A tryptophan in a β-strand is the most distinctive feature of this site. Around it lie other strand residues, some oily, some acidic, and two loops rich in asparagine and glycine. The site belongs to a DUF3224 domain-containing protein from Paraglaciecola, and the binder is a 68-residue minibinder, largely helical. What should it place against such a mixed surface?

Target sequence: MQNLTGQFQIKDWQETTQSEYEEGKRSLAKVKLEYSGDIVGTSDLQYLLSYQADGSAEFVGFETIQASVNDISGYLILRHLGQFVNGVASSQFEIIQSSIDDNLIGLKGDFTSGENGVAGYTIHLN

Starting binder sequence: MSEKRRKAFDLAALIARSFYLPLTPEEFELLADVSYREIERTGNLDVESYTFEENKEIHERFKEKLKQ

Computed backbone of the complex, before any changes:
Amino acid sequence: MQNLTGQFQIKDWQETTQSEYEEGKRSLAKVKLEYSGDIVGTSDLQYLLSYQADGSAEFVGFETIQASVNDISGYLILRHLGQFVNGVASSQFEIIQSSIDDNLIGLKGDFTSGENGVAGYTIHLN
Amino acid sequence: MSEKRRKAFDLAALIARSFYLPLTPEEFELLADVSYREIERTGNLDVESYTFEENKEIHERFKEKLKQ
């Protein structure tokens, strides 16, 4: 089975500080993405970010992708666990819900940011 | 460091996150300078209230200055 691959582009980013503490802060980012490649669509994503004193962050999040995959339209729900260091974001995520294909549920994937708000994603089918 | 300068660093960091910018320290300082000028122009110290489009314009100005 071939992996699902492609790119996404950040289309909106609104971030609000939730808590401040001596050595860091917690923020909520509401993000909109546009997907291309094997997944085509748009998504709404919420990251909860924990910033360390050095400016790096760890984040968790849920993303709803309104997508077409193999000409079947529906939604995917992803759970992200990732980090942001020196302008590079990366995530290990899992598909936790799908209206497109039940075989997608439980698949793991990842993304790594490139530049200019673009990241490459891979969803592993094996 | 002044409050405006500190907020300029905060805005630059937010822009670097929003556009996935892996910057050297020198590049980050340039982005902070562009951000500082925008804060001076607007008088707005609430860096989280800047819209994505406003941040995109700052990012584009940064890219233009980086070419010089």
């Amino acid at each position: 089975m071939q992996n699902l691959t492609g790119q996404f582009q950040i289309k909106d980013w609104q971030e609000t500080t939730q808590s401040e503490y001596e050595e860091g802060k917690r923020s909520l980012a509401k993000v909109k993405l546009e997907y291309s490649g094997d997944i085509v669509g748009t998504s709404d994503l919420q990251y909860l970010l924990s910033y360390q004193a050095d400016g790096s962050a760890e984040f968790v999040g849920f993303e709803t992708i309104q997508a077409s995959v193999n000409d079947i339209s529906g939604y995917l729900i992803l759970r992200h666990l990732g980090q942001f260091v020196n302008g590079v974001a990366s995530s290990q995520f899992e598909i936790i819900q799908s209206s497109i294909d039940d075989n997608l549920i439980g698949l793991k994937g990842d993304f790594t940011s490139g530049e200019n708000g673009v990241a490459g994603y891979t969803i592993h089918l094996n | 460091m002044s409050e405006k300068r500190r907020k300029a660093f905060d805005l630059a960091a937010l822009i670097a996150r929003s556009f996935y910018l892996p910057l050297t320290p020198e590049e980050f300082e340039l982005l902070a300078d562009v951000s500082y000028r925008e804060i001076e122009r607007t008088g707005n110290l609430d860096v989280e209230s800047y819209t994505f489009e406003e941040n995109k314009e700052i990012h584009e100005r940064f890219k233009e200055k980086l070419k010089q």

The tryptophan is target residue W13. Structures and binding verdicts alike are computed predictions; nothing here has been measured. Each candidate below is compared with the reference, meaning the best design so far, which at first is the starting binder.

## Positions 14 and 20

Binder L14 sits on helix 1, and Y20 in the loop that follows it. What happens when the reference takes L14->Y/Y20->F?

The pair brings a predicted gain and becomes the new reference. L14 rests only on target E15. Y14 touches both W13 and E15, and its side chain hydrogen-bonds to the backbone of E15. F20 keeps Y20's contacts with I10, A89, S113 and G117, adds W13 and gives up V118. Tyrosine offers both a ring and a polar group, which may suit a site where W13 and E15 lie close together. The two substitutions arrive together, so neither can claim the credit.

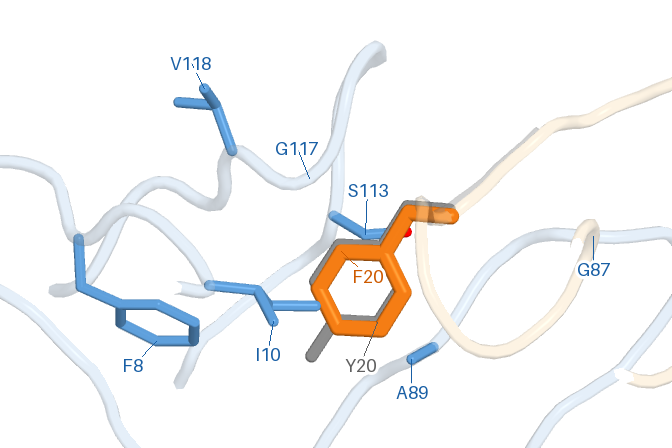
Y20->F, with the old side chain in gray, the new one in orange and target residues, including I10, A89, S113 and G117, in blue. Throughout, dashed lines are the polar contacts of just the one model drawn; the text goes by what most predictions agree on, which may be fewer bonds.

## Positions 21 and 52

L21 is in the same loop as F20, while F52 is on helix 3. How does the reference respond to L21->M/F52->L?

Predicted affinity decreases sharply, and the reference stands. F52 lies against target I10, K11, D12 and W13, whereas L21 makes only slight contact with G87 and N116. In the candidate, neither new side chain is placed with confidence. Leucine is oily but lacks a flat aromatic ring, which may matter beside W13. The pair alone cannot show which substitution does the harm.

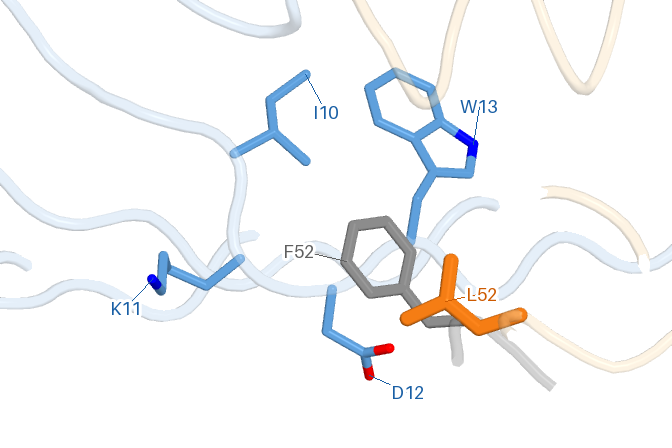
F52->L, with target residues I10, K11, D12 and W13.

## Position 16

A16 is on helix 1, one turn before Y20. Does a longer side chain, A16->M, change the prediction?

It is predicted to be advantageous, and M16 joins the reference. A16 has no lasting contact with the target, but M16 reaches N86 and G87 in one of the loops. Binder P22 loses its own contact with G87 in exchange. The likely benefit is size: methionine covers target surface that alanine is too short to reach.

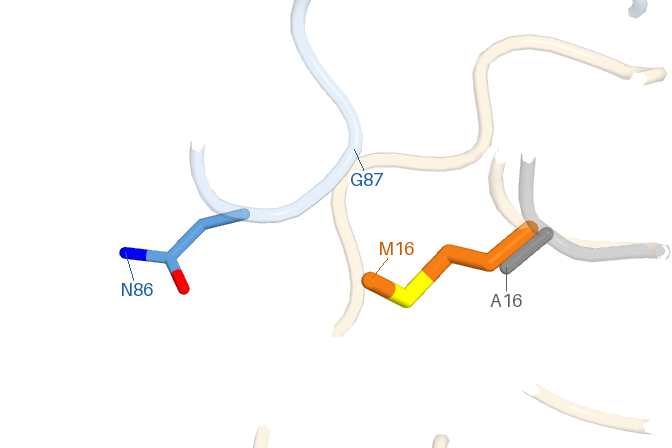
A16->M, with target residues N86 and G87.

## Position 52, to methionine

Here helix 3 changes alone, through F52->M. Can a flexible, oily side chain stand in for phenylalanine?

The prediction is a large loss, so F52 stays. M52 is still near I10, K11, D12 and W13, but its contacts with all four are marginal, and binder H59 also loses its contact with N116. Methionine is hydrophobic, so oiliness alone does not seem to be enough; the missing aromatic ring is a plausible reason.

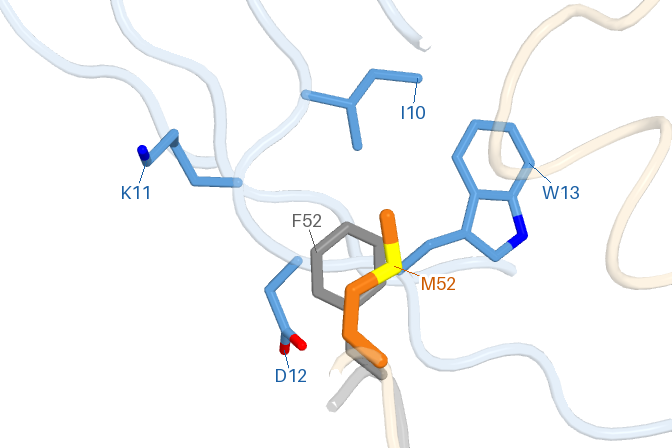
F52->M, with target residues I10, K11, D12 and W13.

## Position 17, to lysine

R17 is a positively charged residue on helix 1. What does R17->K, which preserves the charge, do?

Predicted affinity decreases, clearly though not drastically, and R17 is retained. Both side chains form a salt bridge with target E15, hydrogen-bond to Y51 and lie against Y51 and F84. K17 even adds contact with W13, while M16 loses G87. With so much preserved, the contacts do not really explain the loss.

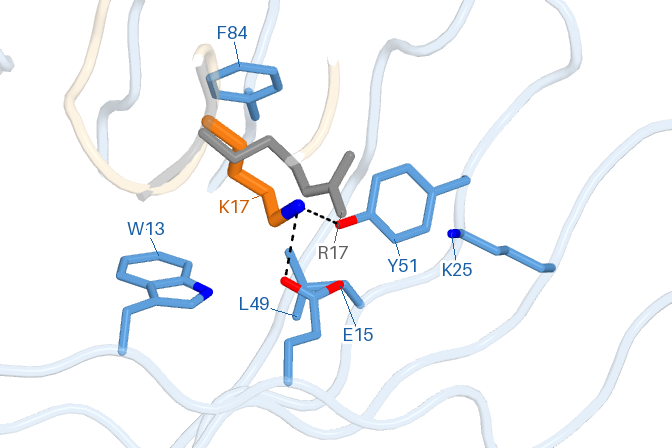
R17->K, with target residues W13, E15, K25, Y51 and F84.

## Position 21, to tyrosine

The loop residue L21 is now tested by itself. What follows from L21->Y?

A large predicted loss follows, and the reference keeps L21. In the reference, the backbone of L21 hydrogen-bonds with the backbone of G87. That bond is gone in the candidate, and Y21 only grazes G87, E115 and N116. Nearby, P22 trades E115 for V88, H59 loses N116, and K63 gains a hydrogen bond to N116. Tyrosine's bulk may be hard to accommodate here without disturbing the loop.

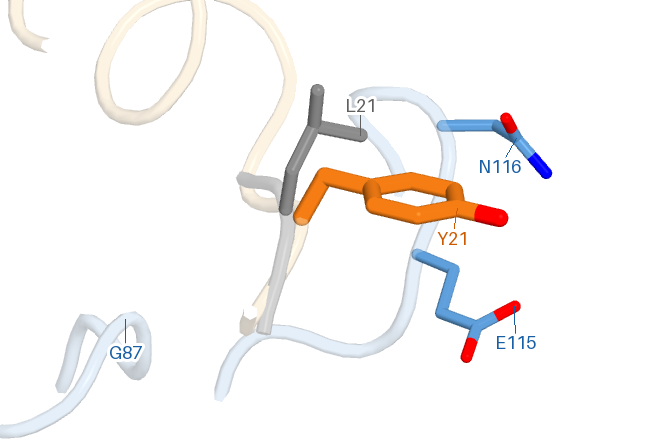
L21->Y, with target residues G87, E115 and N116.

## Position 18, to tyrosine

S18 is a small residue on helix 1. What if it becomes large and aromatic, as S18->Y?

The substitution is predicted to be strongly damaging and is not carried forward. S18 lies directly against target W13, but the model finds no reliable placement for Y18. An aromatic residue might look like a natural partner for tryptophan, yet the space beside W13 may simply be too small for one at this position.

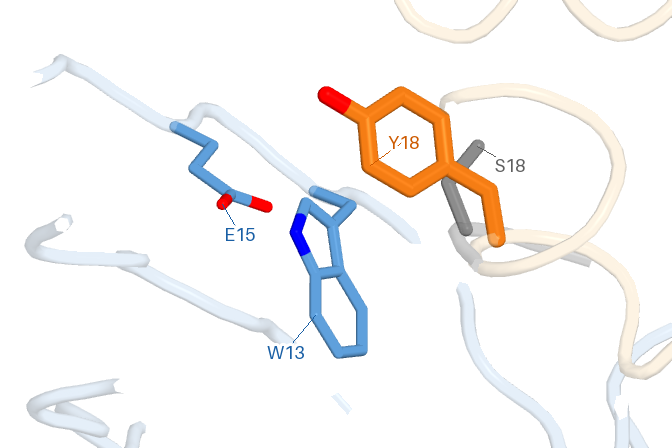
S18->Y, with target residues W13 and E15.

## Position 21, to glutamine

The same loop position can also become polar without a ring. How does L21->Q fare?

It gives a predicted gain, and Q21 enters the reference. The backbone hydrogen bond with G87 remains, and a new hydrogen bond forms to E115. Binder K63, on helix 3, also gains a salt bridge with E115. A polar side chain probably suits this acidic neighbor better than leucine does.

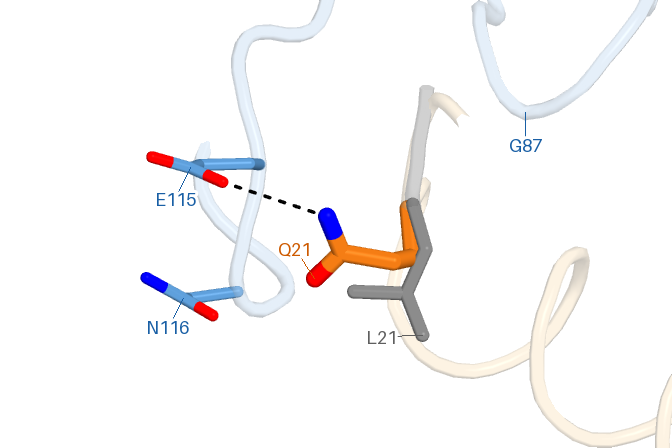
L21->Q, with target residues G87, E115 and N116.

## Position 52, to asparagine

Helix 3 now offers a small polar group through F52->N. Can hydrogen bonding replace a ring?

Predicted affinity falls far below that of the reference, which is unchanged. N52 does hydrogen-bond to the backbone of K11 and touches D12, but contact with I10 and W13 disappears. One polar bond apparently does not repay the lost hydrophobic contact.

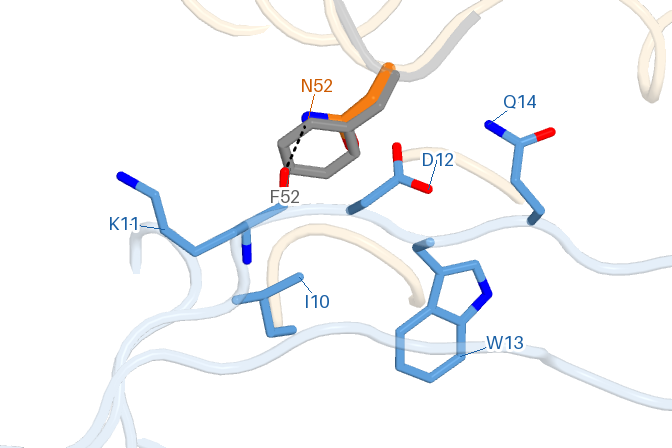
F52->N, with target residues I10, K11, D12 and W13.

## Position 52, to tyrosine

F52->Y keeps the ring and adds a hydroxyl. Does that addition matter?

The substitution is predicted to be tolerated, with no clear change, and the reference keeps F52. Y52 covers the same four target residues, I10, K11, D12 and W13. The shared aromatic ring is the likely reason the two are close to interchangeable.

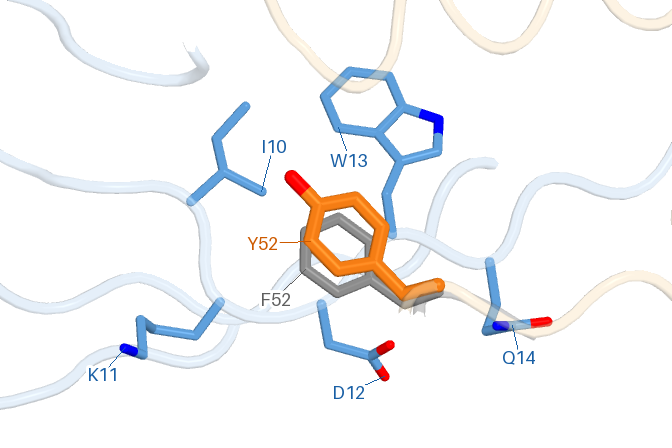
F52->Y, with target residues I10, K11, D12 and W13.

## Position 18, to alanine

Helix 1 is now trimmed slightly by S18->A. Is the serine hydroxyl needed?

Apparently not: the predicted result is about level, and S18 remains in the reference. A18 still rests on W13. Around it, Y14 gains a hydrogen bond to the backbone of W13, R17 touches W13, and F20 reaches F111, yet these extras bring no clear predicted benefit. Serine and alanine are both small, which may be what counts here.

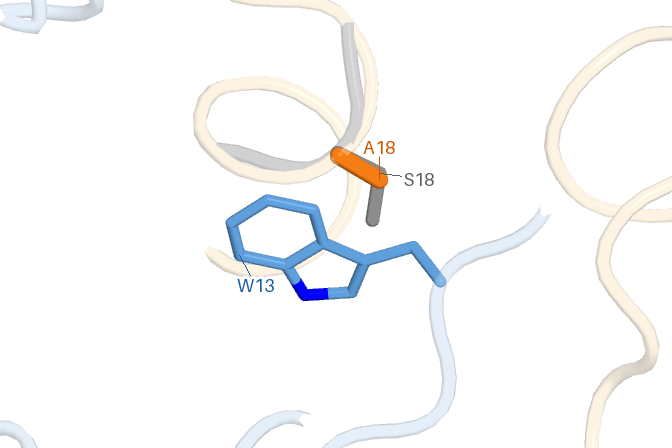
S18->A, with target residue W13.

## Position 20, to tyrosine

F20 touches target F8, I10, W13, A89 and S113. What does restoring the hydroxyl, F20->Y, do?

Predicted affinity holds about steady, and F20 is kept. Y20 preserves all five contacts and adds a hydrogen bond to target Y47, without a clear gain. Either aromatic residue seems able to cover this largely oily patch.

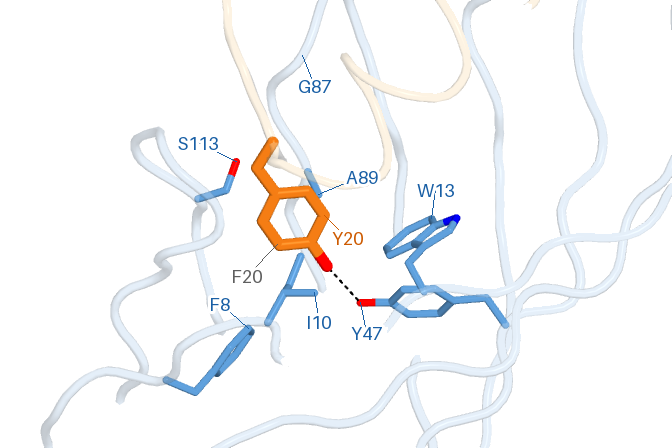
F20->Y, with target residues F8, I10, W13, Y47, A89 and S113.

## Positions 20 and 22

Two loop residues change together in F20->T/P22->I. Can the loop do without both its ring and its proline?

A large predicted loss results, and the reference stands. F20 covers the oily patch and P22 touches V88 and E115, but neither replacement is confidently positioned. Threonine is smaller and has no ring, so it may cover the patch poorly. The share owed to P22->I remains unknown.

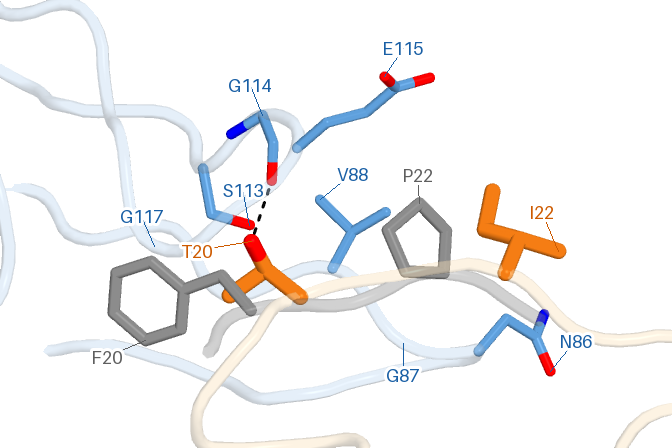
F20->T/P22->I, with target residues V88, S113, E115 and G117.

## Positions 17 and 23

The charge on helix 1 is reversed while a loop residue is shortened: R17->E/L23->V. What is the effect?

The pair is predicted to be severely damaging, and neither substitution is adopted. R17's salt bridge with E15 gives way to two negative charges close together, a likely source of repulsion. E17 still hydrogen-bonds to Y51, but Y14 and F20 both lose W13, and M16 loses G87. V23, like L23, has only slight contact with N86, though its part in the loss is not isolated.

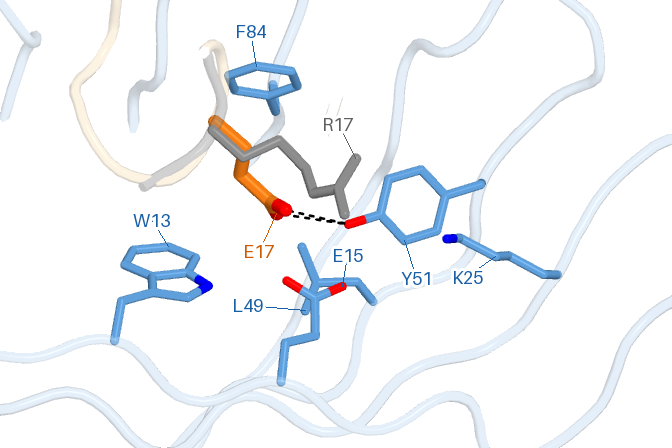
R17->E, with target residues W13, E15, K25, Y51 and F84.

## Positions 52 and 59

Both substitutions in F52->E/H59->L are on helix 3. How well does the reference absorb them?

Badly: the predicted loss is large, and the reference does not change. E52 gives up F52's contacts and sits near D12, which carries the same negative charge. L59 loses H59's contact with N116. Q21 shifts its hydrogen bonding from G87 and E115 to N116, and K63 loses its salt bridge with E115. Repulsion at D12 is a reasonable suspect, but the pair does not separate the two effects.

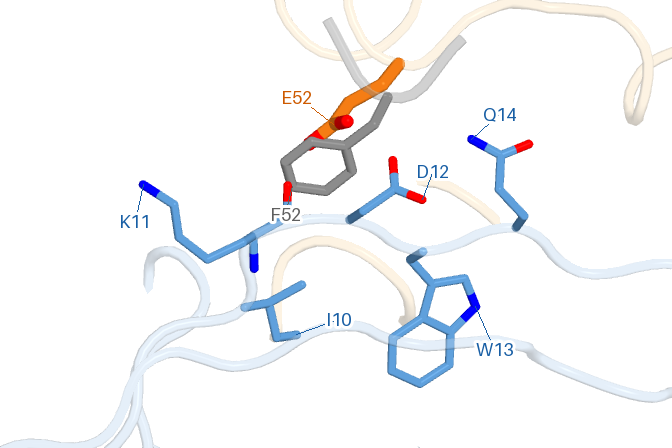
F52->E, with target residues I10, K11, D12 and W13.

## Positions 19 and 23

F19 ends helix 1, and L23 follows in the loop. What happens with F19->Y/L23->I?

Predicted affinity drops greatly, and both original residues stay. Surprisingly, Y19 keeps the backbone hydrogen bonds with N116 and G117, and I23 gains one with N86. F20 does lose W13, and Q21 loses its hydrogen bond to E115. Those losses may contribute, but the contacts do not fully account for so large a drop, nor say which substitution causes it.

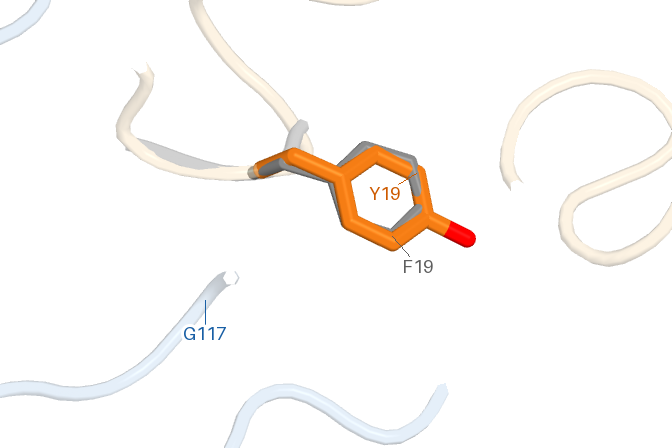
F19->Y, with target residue G117.

## Position 48

E48 lies in a different loop of the binder. What if its side chain is removed, as E48->G?

A plain predicted loss follows, and E48 is retained. E48 touches T16 and hydrogen-bonds to both the backbone and the side chain of T17. G48 has no lasting contact with the target. Glycine has no side chain to make those polar bonds, which probably explains the result.

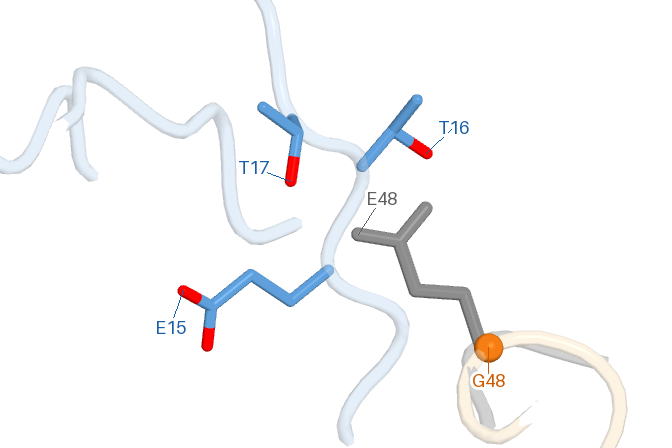
E48->G, with target residues E15, T16 and T17.

## The resulting design

The overall best design is the starting binder with L14->Y, A16->M, Y20->F and L21->Q. It is predicted to bind far better than the start.

Final binder sequence: MSEKRRKAFDLAAYIMRSFFQPLTPEEFELLADVSYREIERTGNLDVESYTFEENKEIHERFKEKLKQ

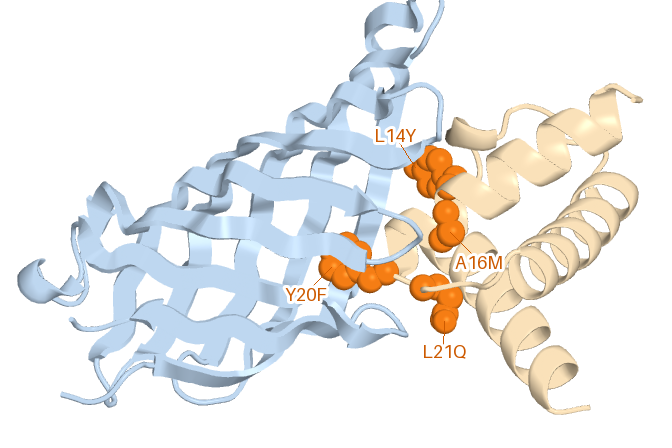
The whole final complex, with the target in pale blue, the binder in pale orange and the side chains that differ from the start as orange spheres.

## What this target wants from a binder

The predictions favor an aromatic side chain at binder position 52, against I10, K11, D12 and W13. Phenylalanine and tyrosine serve about equally, while methionine and asparagine alone are strongly disfavored; leucine and glutamate also fail, though each was tested with a partner. Position 20 likewise accepts either aromatic, and threonine there appears only in a losing pair. Beside W13, position 18 is best kept small.

Charge matters around E15. Arginine at 17 is favored over lysine, and glutamate should be avoided, although its test included a second change. At 21, glutamine suits E115 better than leucine, while tyrosine is a poor choice. Methionine at 16 adds useful reach to the N86 and G87 loop, and glutamate at 48 is worth keeping for T16 and T17. Tyrosine at 14 makes promising contacts, but its benefit was never separated from that of F20. Positions 19, 22, 23 and 59 changed only in losing pairs, so the cautious course is to leave them alone.